The target is a bacterial PilT domain-containing protein, or possibly one domain of it. The site spans an exposed strand edge and the neighboring helices and loops.

Target sequence: MELTQPLILLDTNIVLYFLGGRLANPLASGQYLVSVITEIELLSYPNLRPDEETQIIDFLNKISVVSIDSDIKKLTISLRKQYKLRLPDAIIAATAQSLNATLLTNDVRLTNLTEINIQTVQLK

Starting 66-residue minibinder: MKTAEEVAKELAAEYGFEYSPDDSGSGRRTLVIDEEDEDNYYFFAFYEENGKRILEAFEVPKSDLQ

A model of the two together, with the target as the first chain:
Amino acid sequence: MELTQPLILLDTNIVLYFLGGRLANPLASGQYLVSVITEIELLSYPNLRPDEETQIIDFLNKISVVSIDSDIKKLTISLRKQYKLRLPDAIIAATAQSLNATLLTNDVRLTNLTEINIQTVQLK
Amino acid sequence: MKTAEEVAKELAAEYGFEYSPDDSGSGRRTLVIDEEDEDNYYFFAFYEENGKRILEAFEVPKSDLQ
């Protein structure tokens, strides 16, 4: 099997679109990851039905969940100072920067970051 | 021309994955069909490497399988 090796970090909303079948196109070739922030946000979503929670847990068991290490902390601090990002956004962006991963997000506030390759998705 | 299922089974055999015909994904090394369009087959692979869970998406151009 010949597999492409780019790393792609999904933000929380992209995961929800993916699980909900809302992406217009197949996911690009690559290895997919999420931040621990995304894990927390998905599992703490208000009024989560048991079938939705099972779907989320099953997904999280198939993907790398990246913890916040000292490098990510340093990059988070730097990005918050430079771009005035909210803390969850800064952690997700710093995670992508630390891994040299593409960040998949539709959040226009993140598209101004020059340190990270950012791609958007088309929705159905 | 090969079907997406035939391609998936060949890839699974080559790389030691278990092909899953539905998206349930039950094995530790699982290959699933995602989608097919005019030009490509699209797959997910789920596996563990060096203690890390890996979700990989990839495409196989139909032209590569002539």
């Amino acid at each position: 099997m010949e597999l492409t090796q780019p790393l792609i970090l999904l933000d929380t909303n992209i995961v929800l679109y993916f699980l909900g079948g809302r992406l217009a196109n197949p996911l690009a070739s690559g290895q997919y990851l999420v931040s621990v922030i995304t894990e927390i946000e998905l599992l703490s979503y208000p009024n989560l039905r048991p079938d939705e929670e099972t779907q989320i847990i099953d997904f999280l068991n198939k993907i790398s969940v990246v913890s916040i290490d000292s490098d990510i902390k340093k990059l988070t601090i730097s990005l918050r100072k430079q771009y005035k990002l909210r803390l969850p956004d800064a952690i997700i962006a710093a995670t992508a920067q630390s891994l040299n991963a593409t960040l998949l997000t539709n959040d226009v506030r993140l598209t101004n970051l020059t340190e990270i390759n950012i791609q958007t998705v088309q929705l159905k | 021309m090969k079907t997406a299922e035939e391609v998936a089974k060949e890839l699974a055999a080559e790389y030691g994955f278990e092909y899953s015909p539905d998206d349930s994904g039950s094995g530790r090394r699982t290959l699933v069909i995602d989608e097919e369009d005019e030009d490509n087959y699209y797959f997910f692979a789920f596996y563990e490497e060096n203690g890390k869970r890996i979700l990989e998406a990839f495409e196989v151009p139909k032209s590569d399988l002539q």

All structures and binding effects described here are computed predictions, not experimental measurements.

At the start, the binder's fourth strand pairs with the backbone of target G30, Y32 and S64, while its second and third strands meet target F18, P26, L27 and K62. Every mutation is in the binder, and each mutant is built on and compared with the baseline, the best design so far.

## Mutant 1

Q: On the fourth strand, binder E56 rests against target Q31. What does E56V do?

A: Predicted affinity decreases, and the binder cannot be placed reliably. Valine generally suits strands, but a longer, polar side chain may be a better neighbor for this glutamine.

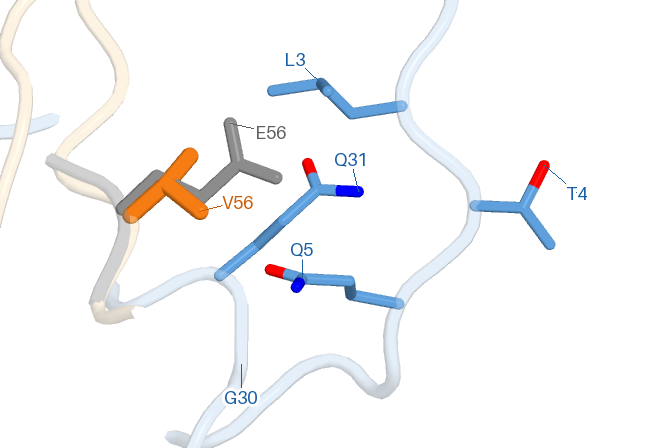
E56V, with the old side chain gray, the new one orange, and target residues including Q5, G30 and Q31 blue. Only one of the repeated predictions is pictured each time, with dashes for its possible hydrogen bonds; the description keeps to bonds found in a majority of the models.

## Mutant 2

Q: Binder I54 contacts target Q31, while I33 on the second strand has no stable target partner. How does I33V/I54V fare?

A: The modelled interaction gets much weaker, with no dependable binding geometry. Each mutation removes a carbon, possibly loosening the interface or the binder's own packing.

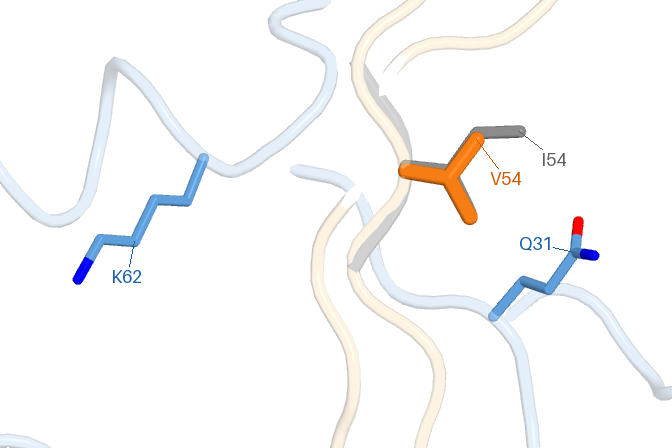
I54V near target Q31 and K62.

## Mutant 3

Q: Binder R53 lies along target N61 to S64, hydrogen-bonding to their backbone, and binder F58 touches target M1. What follows from R53Y/F58K?

A: Predicted affinity decreases sharply, and no clear complex emerges. Losing arginine's hydrogen-bond donors is a plausible cause, though F58K may contribute.

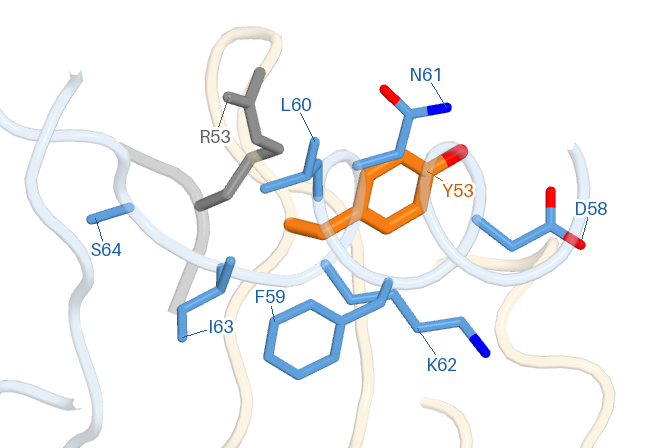
R53Y overlaid on the baseline pose, beside target N61, K62, I63 and S64.

## Mutant 4

Q: In a binder loop, D23 grazes target K62 and S26 makes no lasting contact. What is the effect of D23M/S26A?

A: The modelled interaction gets stronger, and this mutant becomes the baseline. M23 settles against target F18, and the backbones of both new residues hydrogen-bond to target K62. Binder Y47 gains a hydrogen bond to target Q31, while binder Y15 and F58 leave target M1. Methionine may help by covering an aromatic surface, but neither mutation is tested alone.

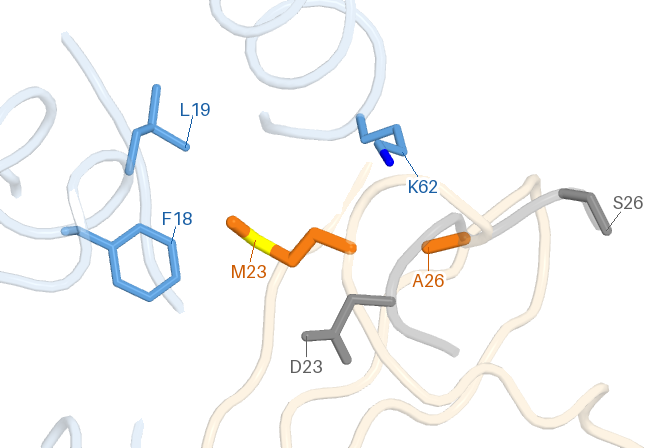
D23M/S26A with target F18, L19 and K62.

## Mutant 5

Q: Binder L55 pairs with the backbone of target Y32 and nestles among target Y32, F59 and I63. What happens with L55Y?

A: There is a large decrease in predicted affinity, and the binder's placement is uncertain. Tyrosine is probably too bulky or polar for this hydrophobic pocket.

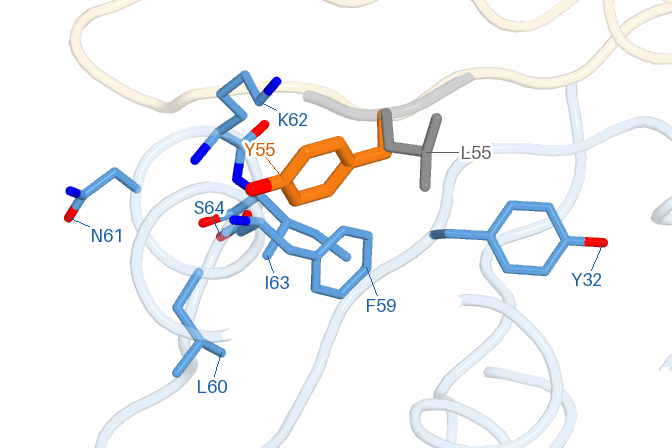
L55Y overlaid on the baseline pose, near target Y32, F59 and I63.

## Mutant 6

Q: Like L55, binder A57 touches target Y32, and it pairs with the backbone of target G30. What does L55M/A57P do?

A: The modelled interaction gets far weaker, leaving no convincing complex. Proline lacks an amide hydrogen and likely disrupts strand pairing, although methionine may also fit poorly.

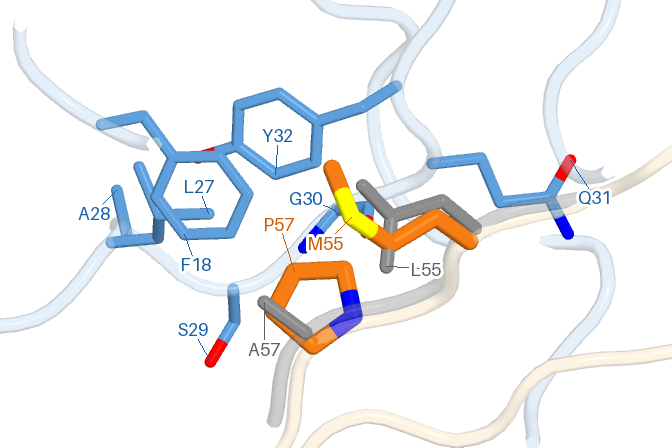
L55M/A57P overlaid on the baseline pose, with target L27, G30 and Y32.

## Mutant 7

Q: Second-strand binder residue E35 leans on target P26, while third-strand E49 has no steady partner. How does E35K/E49Q compare?

A: Predicted affinity decreases greatly, without a reliable structure to explain why. Lysine may suit this target loop poorly, but the mutations' effects cannot be separated.

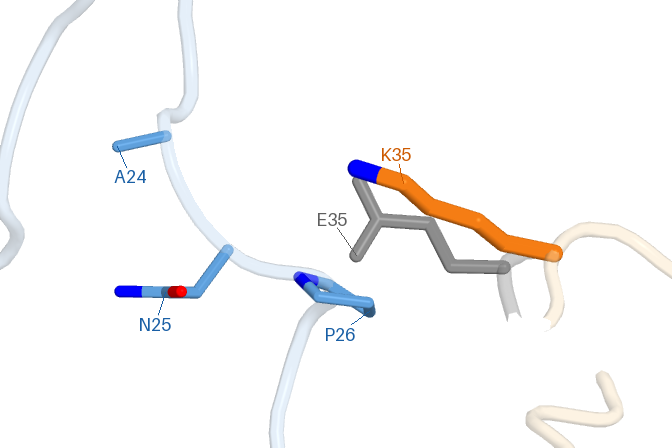
E35K beside target A24, N25 and P26.

## Mutant 8

Q: In the baseline, binder R53 touches target K62 and I63 and hydrogen-bonds to the backbone of target N61 and S64. What comes of R53W?

A: The modelled interaction gets much weaker. Tryptophan still contacts target N61 to I63, but the backbone pairing with S64 disappears. A rigid ring may pull this end of the strand out of line.

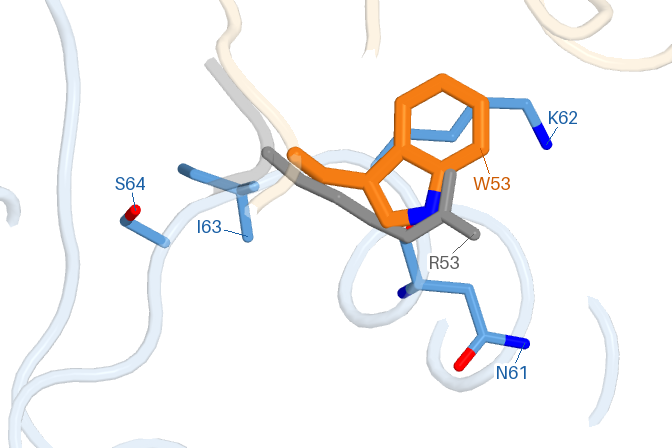
R53W against target N61, K62, I63 and S64.

## Mutant 9

Q: Binder A57 pairs with target G30 and sits against Y32. What does A57V do?

A: Predicted affinity decreases steeply. Valine keeps those contacts and adds target L27 and S29, but binder F44 loses target L27 and binder Y47 loses its bond to target Q31. The branched side chain seems to crowd the interface.

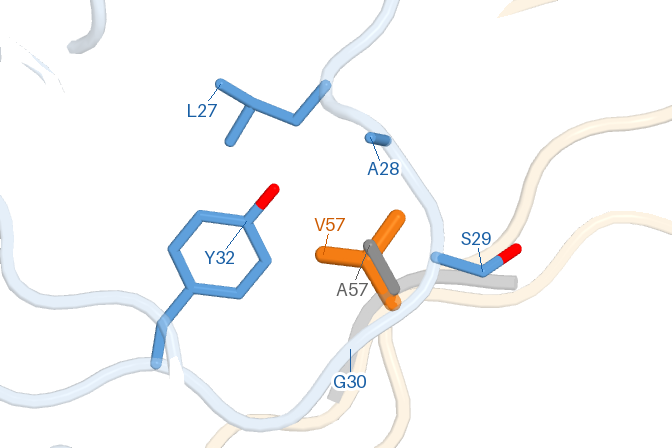
A57V among target L27, S29, G30 and Y32.

## Mutant 10

Q: Binder I54 and E56 both lie against target Q31. What is the result of I54D/E56K?

A: A much weaker modelled interaction results. D54 hydrogen-bonds to target Q31, but K56 only brushes the target. Binder D34 gains a hydrogen bond to target L27, while binder M23 and Y47 lose theirs. The new polar contacts apparently cannot replace the packing around Q31.

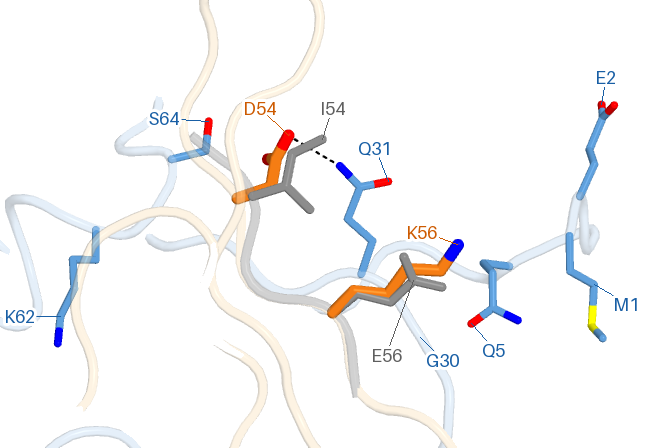
I54D/E56K near target Q5, G30, Q31 and S64.

## Mutant 11

Q: Y15, in the binder's first helix, has no persistent target contact in the baseline. How does Y15S fare?

A: Predicted affinity decreases markedly, and the binding mode is unresolved. Interface contacts do not explain this; the ring may support the binder's fold.

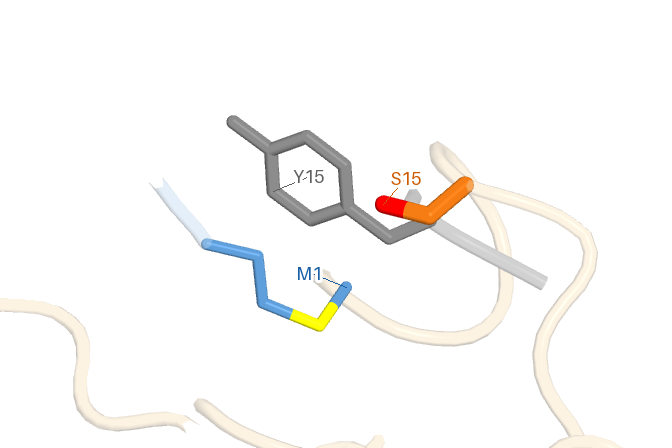
Y15S overlaid on the baseline pose, with target M1.

## Mutant 12

Q: On the binder's third strand, F44 covers target F18 and L27, and F46 meets target K62. What happens with F44S/F46A?

A: The modelled interaction gets far weaker, with no trustworthy placement. Removing both rings probably strips away much of the hydrophobic binding face.

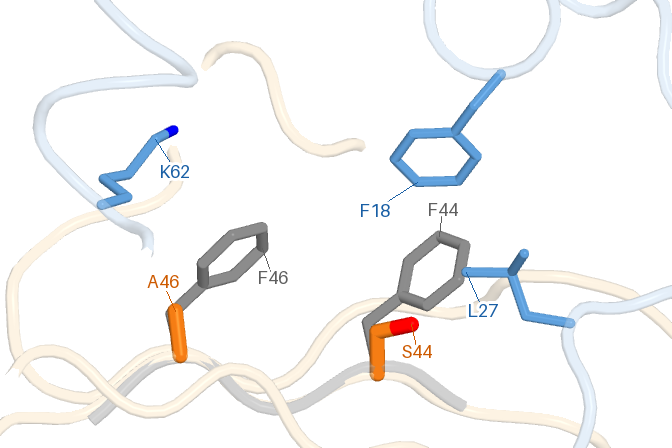
F44S/F46A overlaid on the baseline pose, with target F18, L27 and K62.

## Mutant 13

Q: Binder F44 contacts target F18 and L27, and binder L55 contacts target Y32, F59 and I63. What about F44V/L55A?

A: Predicted affinity decreases heavily, and the complex is poorly defined. Both replacements are nonpolar, suggesting that size matters at one or both positions.

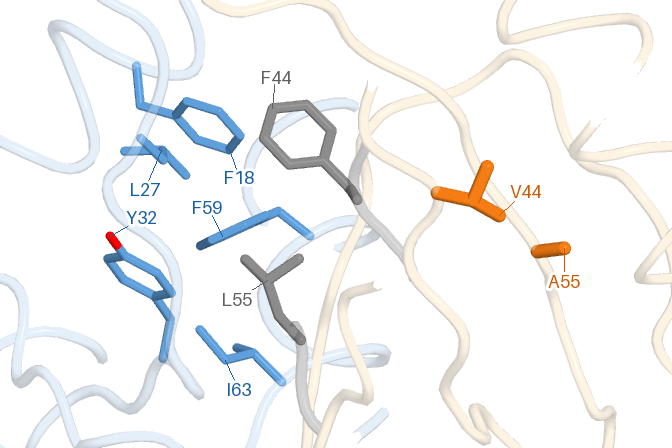
F44V/L55A overlaid on the baseline pose, with target F18, L27, Y32, F59 and I63.

## Mutant 14

Q: Binder loop residue G27 has no regular target contact, and binder E59 skims target S29. What does G27Y/E59L do?

A: The modelled interaction gets much weaker, and no reliable arrangement appears. The loop may need glycine's flexibility, or the glutamate's charge may matter.

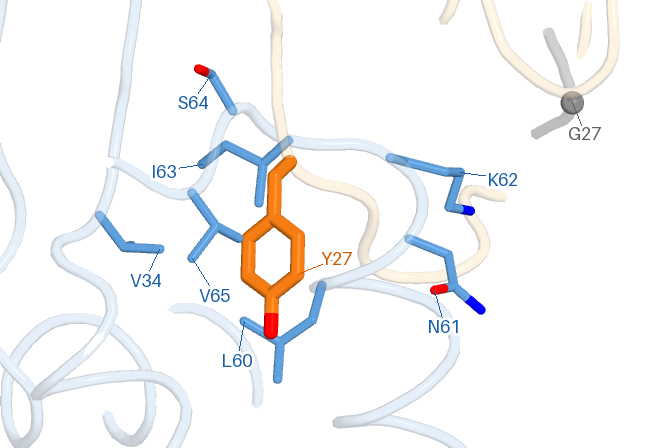
G27Y overlaid on the baseline pose, near target N61, K62 and I63.

## Mutant 15

Q: Binder E35 rests on target P26. What follows when E35Q replaces its carboxylate with an amide?

A: Predicted affinity increases greatly, and E35Q joins D23M/S26A in the baseline. Q35 lies against target N25 and P26 and hydrogen-bonds to the backbone of A24 and N25. Binder D34 now engages target P26 and L27, and binder F46 reaches target F59, though binder M23 loses its bond to target K62 and binder A57 leaves target Y32. The likely advantage is that glutamine, unlike glutamate, can donate hydrogen bonds to backbone carbonyls.

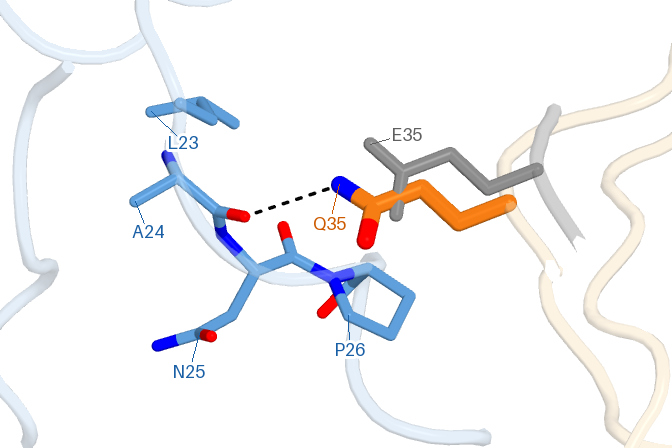
E35Q beside target L23, A24, N25 and P26.

## Mutant 16

Q: From the third strand, binder Y42 also presses on target P26. How does Y42I compare?

A: The modelled interaction gets far weaker. Isoleucine still touches P26 and some contacts form elsewhere, but binder D34 loses its hold and binder Q35 loses its bond to target A24. An aromatic ring against proline may keep this region aligned.

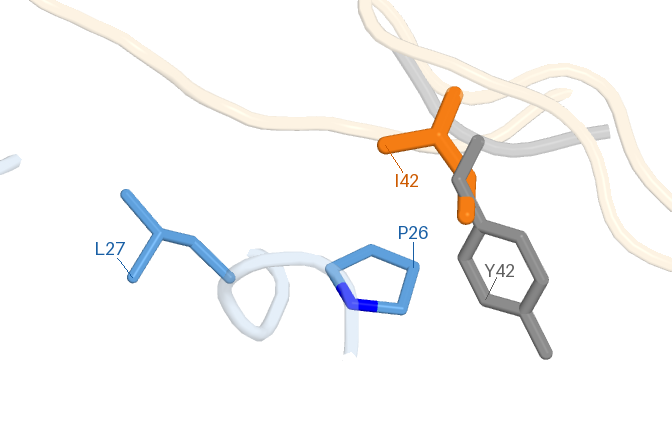
Y42I with target P26 and L27.

## Mutant 17

Q: Binder E59 makes only glancing contact with target S29. What does the charge reversal E59K do?

A: Predicted affinity decreases sharply. Lysine likewise grazes S29, so local contacts explain little. Binder M23 and A57 regain earlier contacts, but binder D34 disengages and binder Q35 loses its bond to target A24, perhaps through an indirect effect of charge.

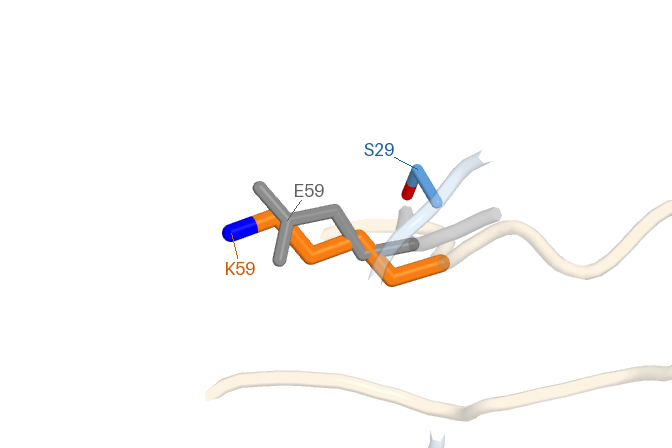
E59K near target S29.

## Mutant 18

Q: Binder G27 lightly touches target K62, and binder L55 sits among target Y32, F59 and I63. What happens with G27A/L55I?

A: The modelled interaction gets much weaker, with no well-defined complex. Isoleucine's branching may misfit the pocket, or alanine may strain the loop.

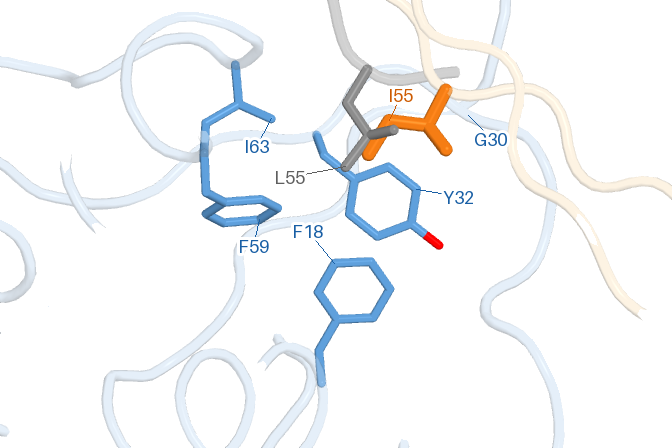
L55I among target Y32, F59 and I63.

## What this target wants

The best design overall is mutant 15, carrying D23M/S26A/E35Q. Its interface is confidently modelled, and its predicted affinity is far above the starting design's.

Final sequence: MKTAEEVAKELAAEYGFEYSPDMSGAGRRTLVIDQEDEDNYYFFAFYEENGKRILEAFEVPKSDLQ

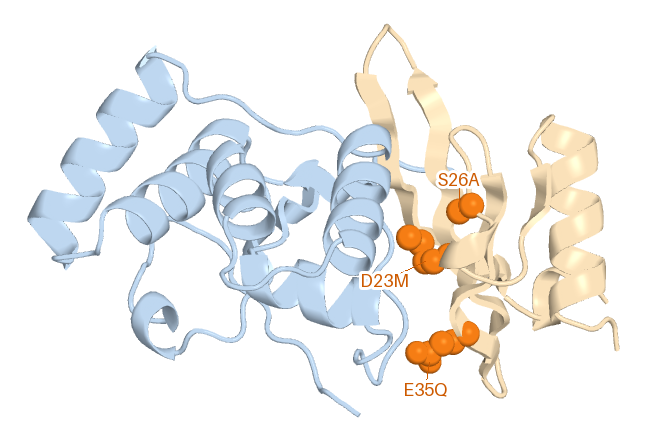
The final complex, with the target pale blue, the binder pale orange and the D23M/S26A/E35Q side chains as orange spheres.

The predictions favor a binder strand paired with target G30, Y32 and S64, with arginine at binder position 53, leucine at 55 and a small alanine at 57, while binder I54 and E56 flank target Q31. Alongside it, binder F44, F46 and M23 provide large nonpolar side chains for target F18, L27 and F59. At the target's A24 to L27 loop, the predictions favor a neutral hydrogen-bond donor at binder position 35 and an aromatic ring at 42.

They disfavor aromatic replacements at binder positions 53 and 55, extra bulk at 57 and a trimmed hydrophobic face. Binder Y15 and E59 also appear worth keeping, despite making little or no direct contact with the target.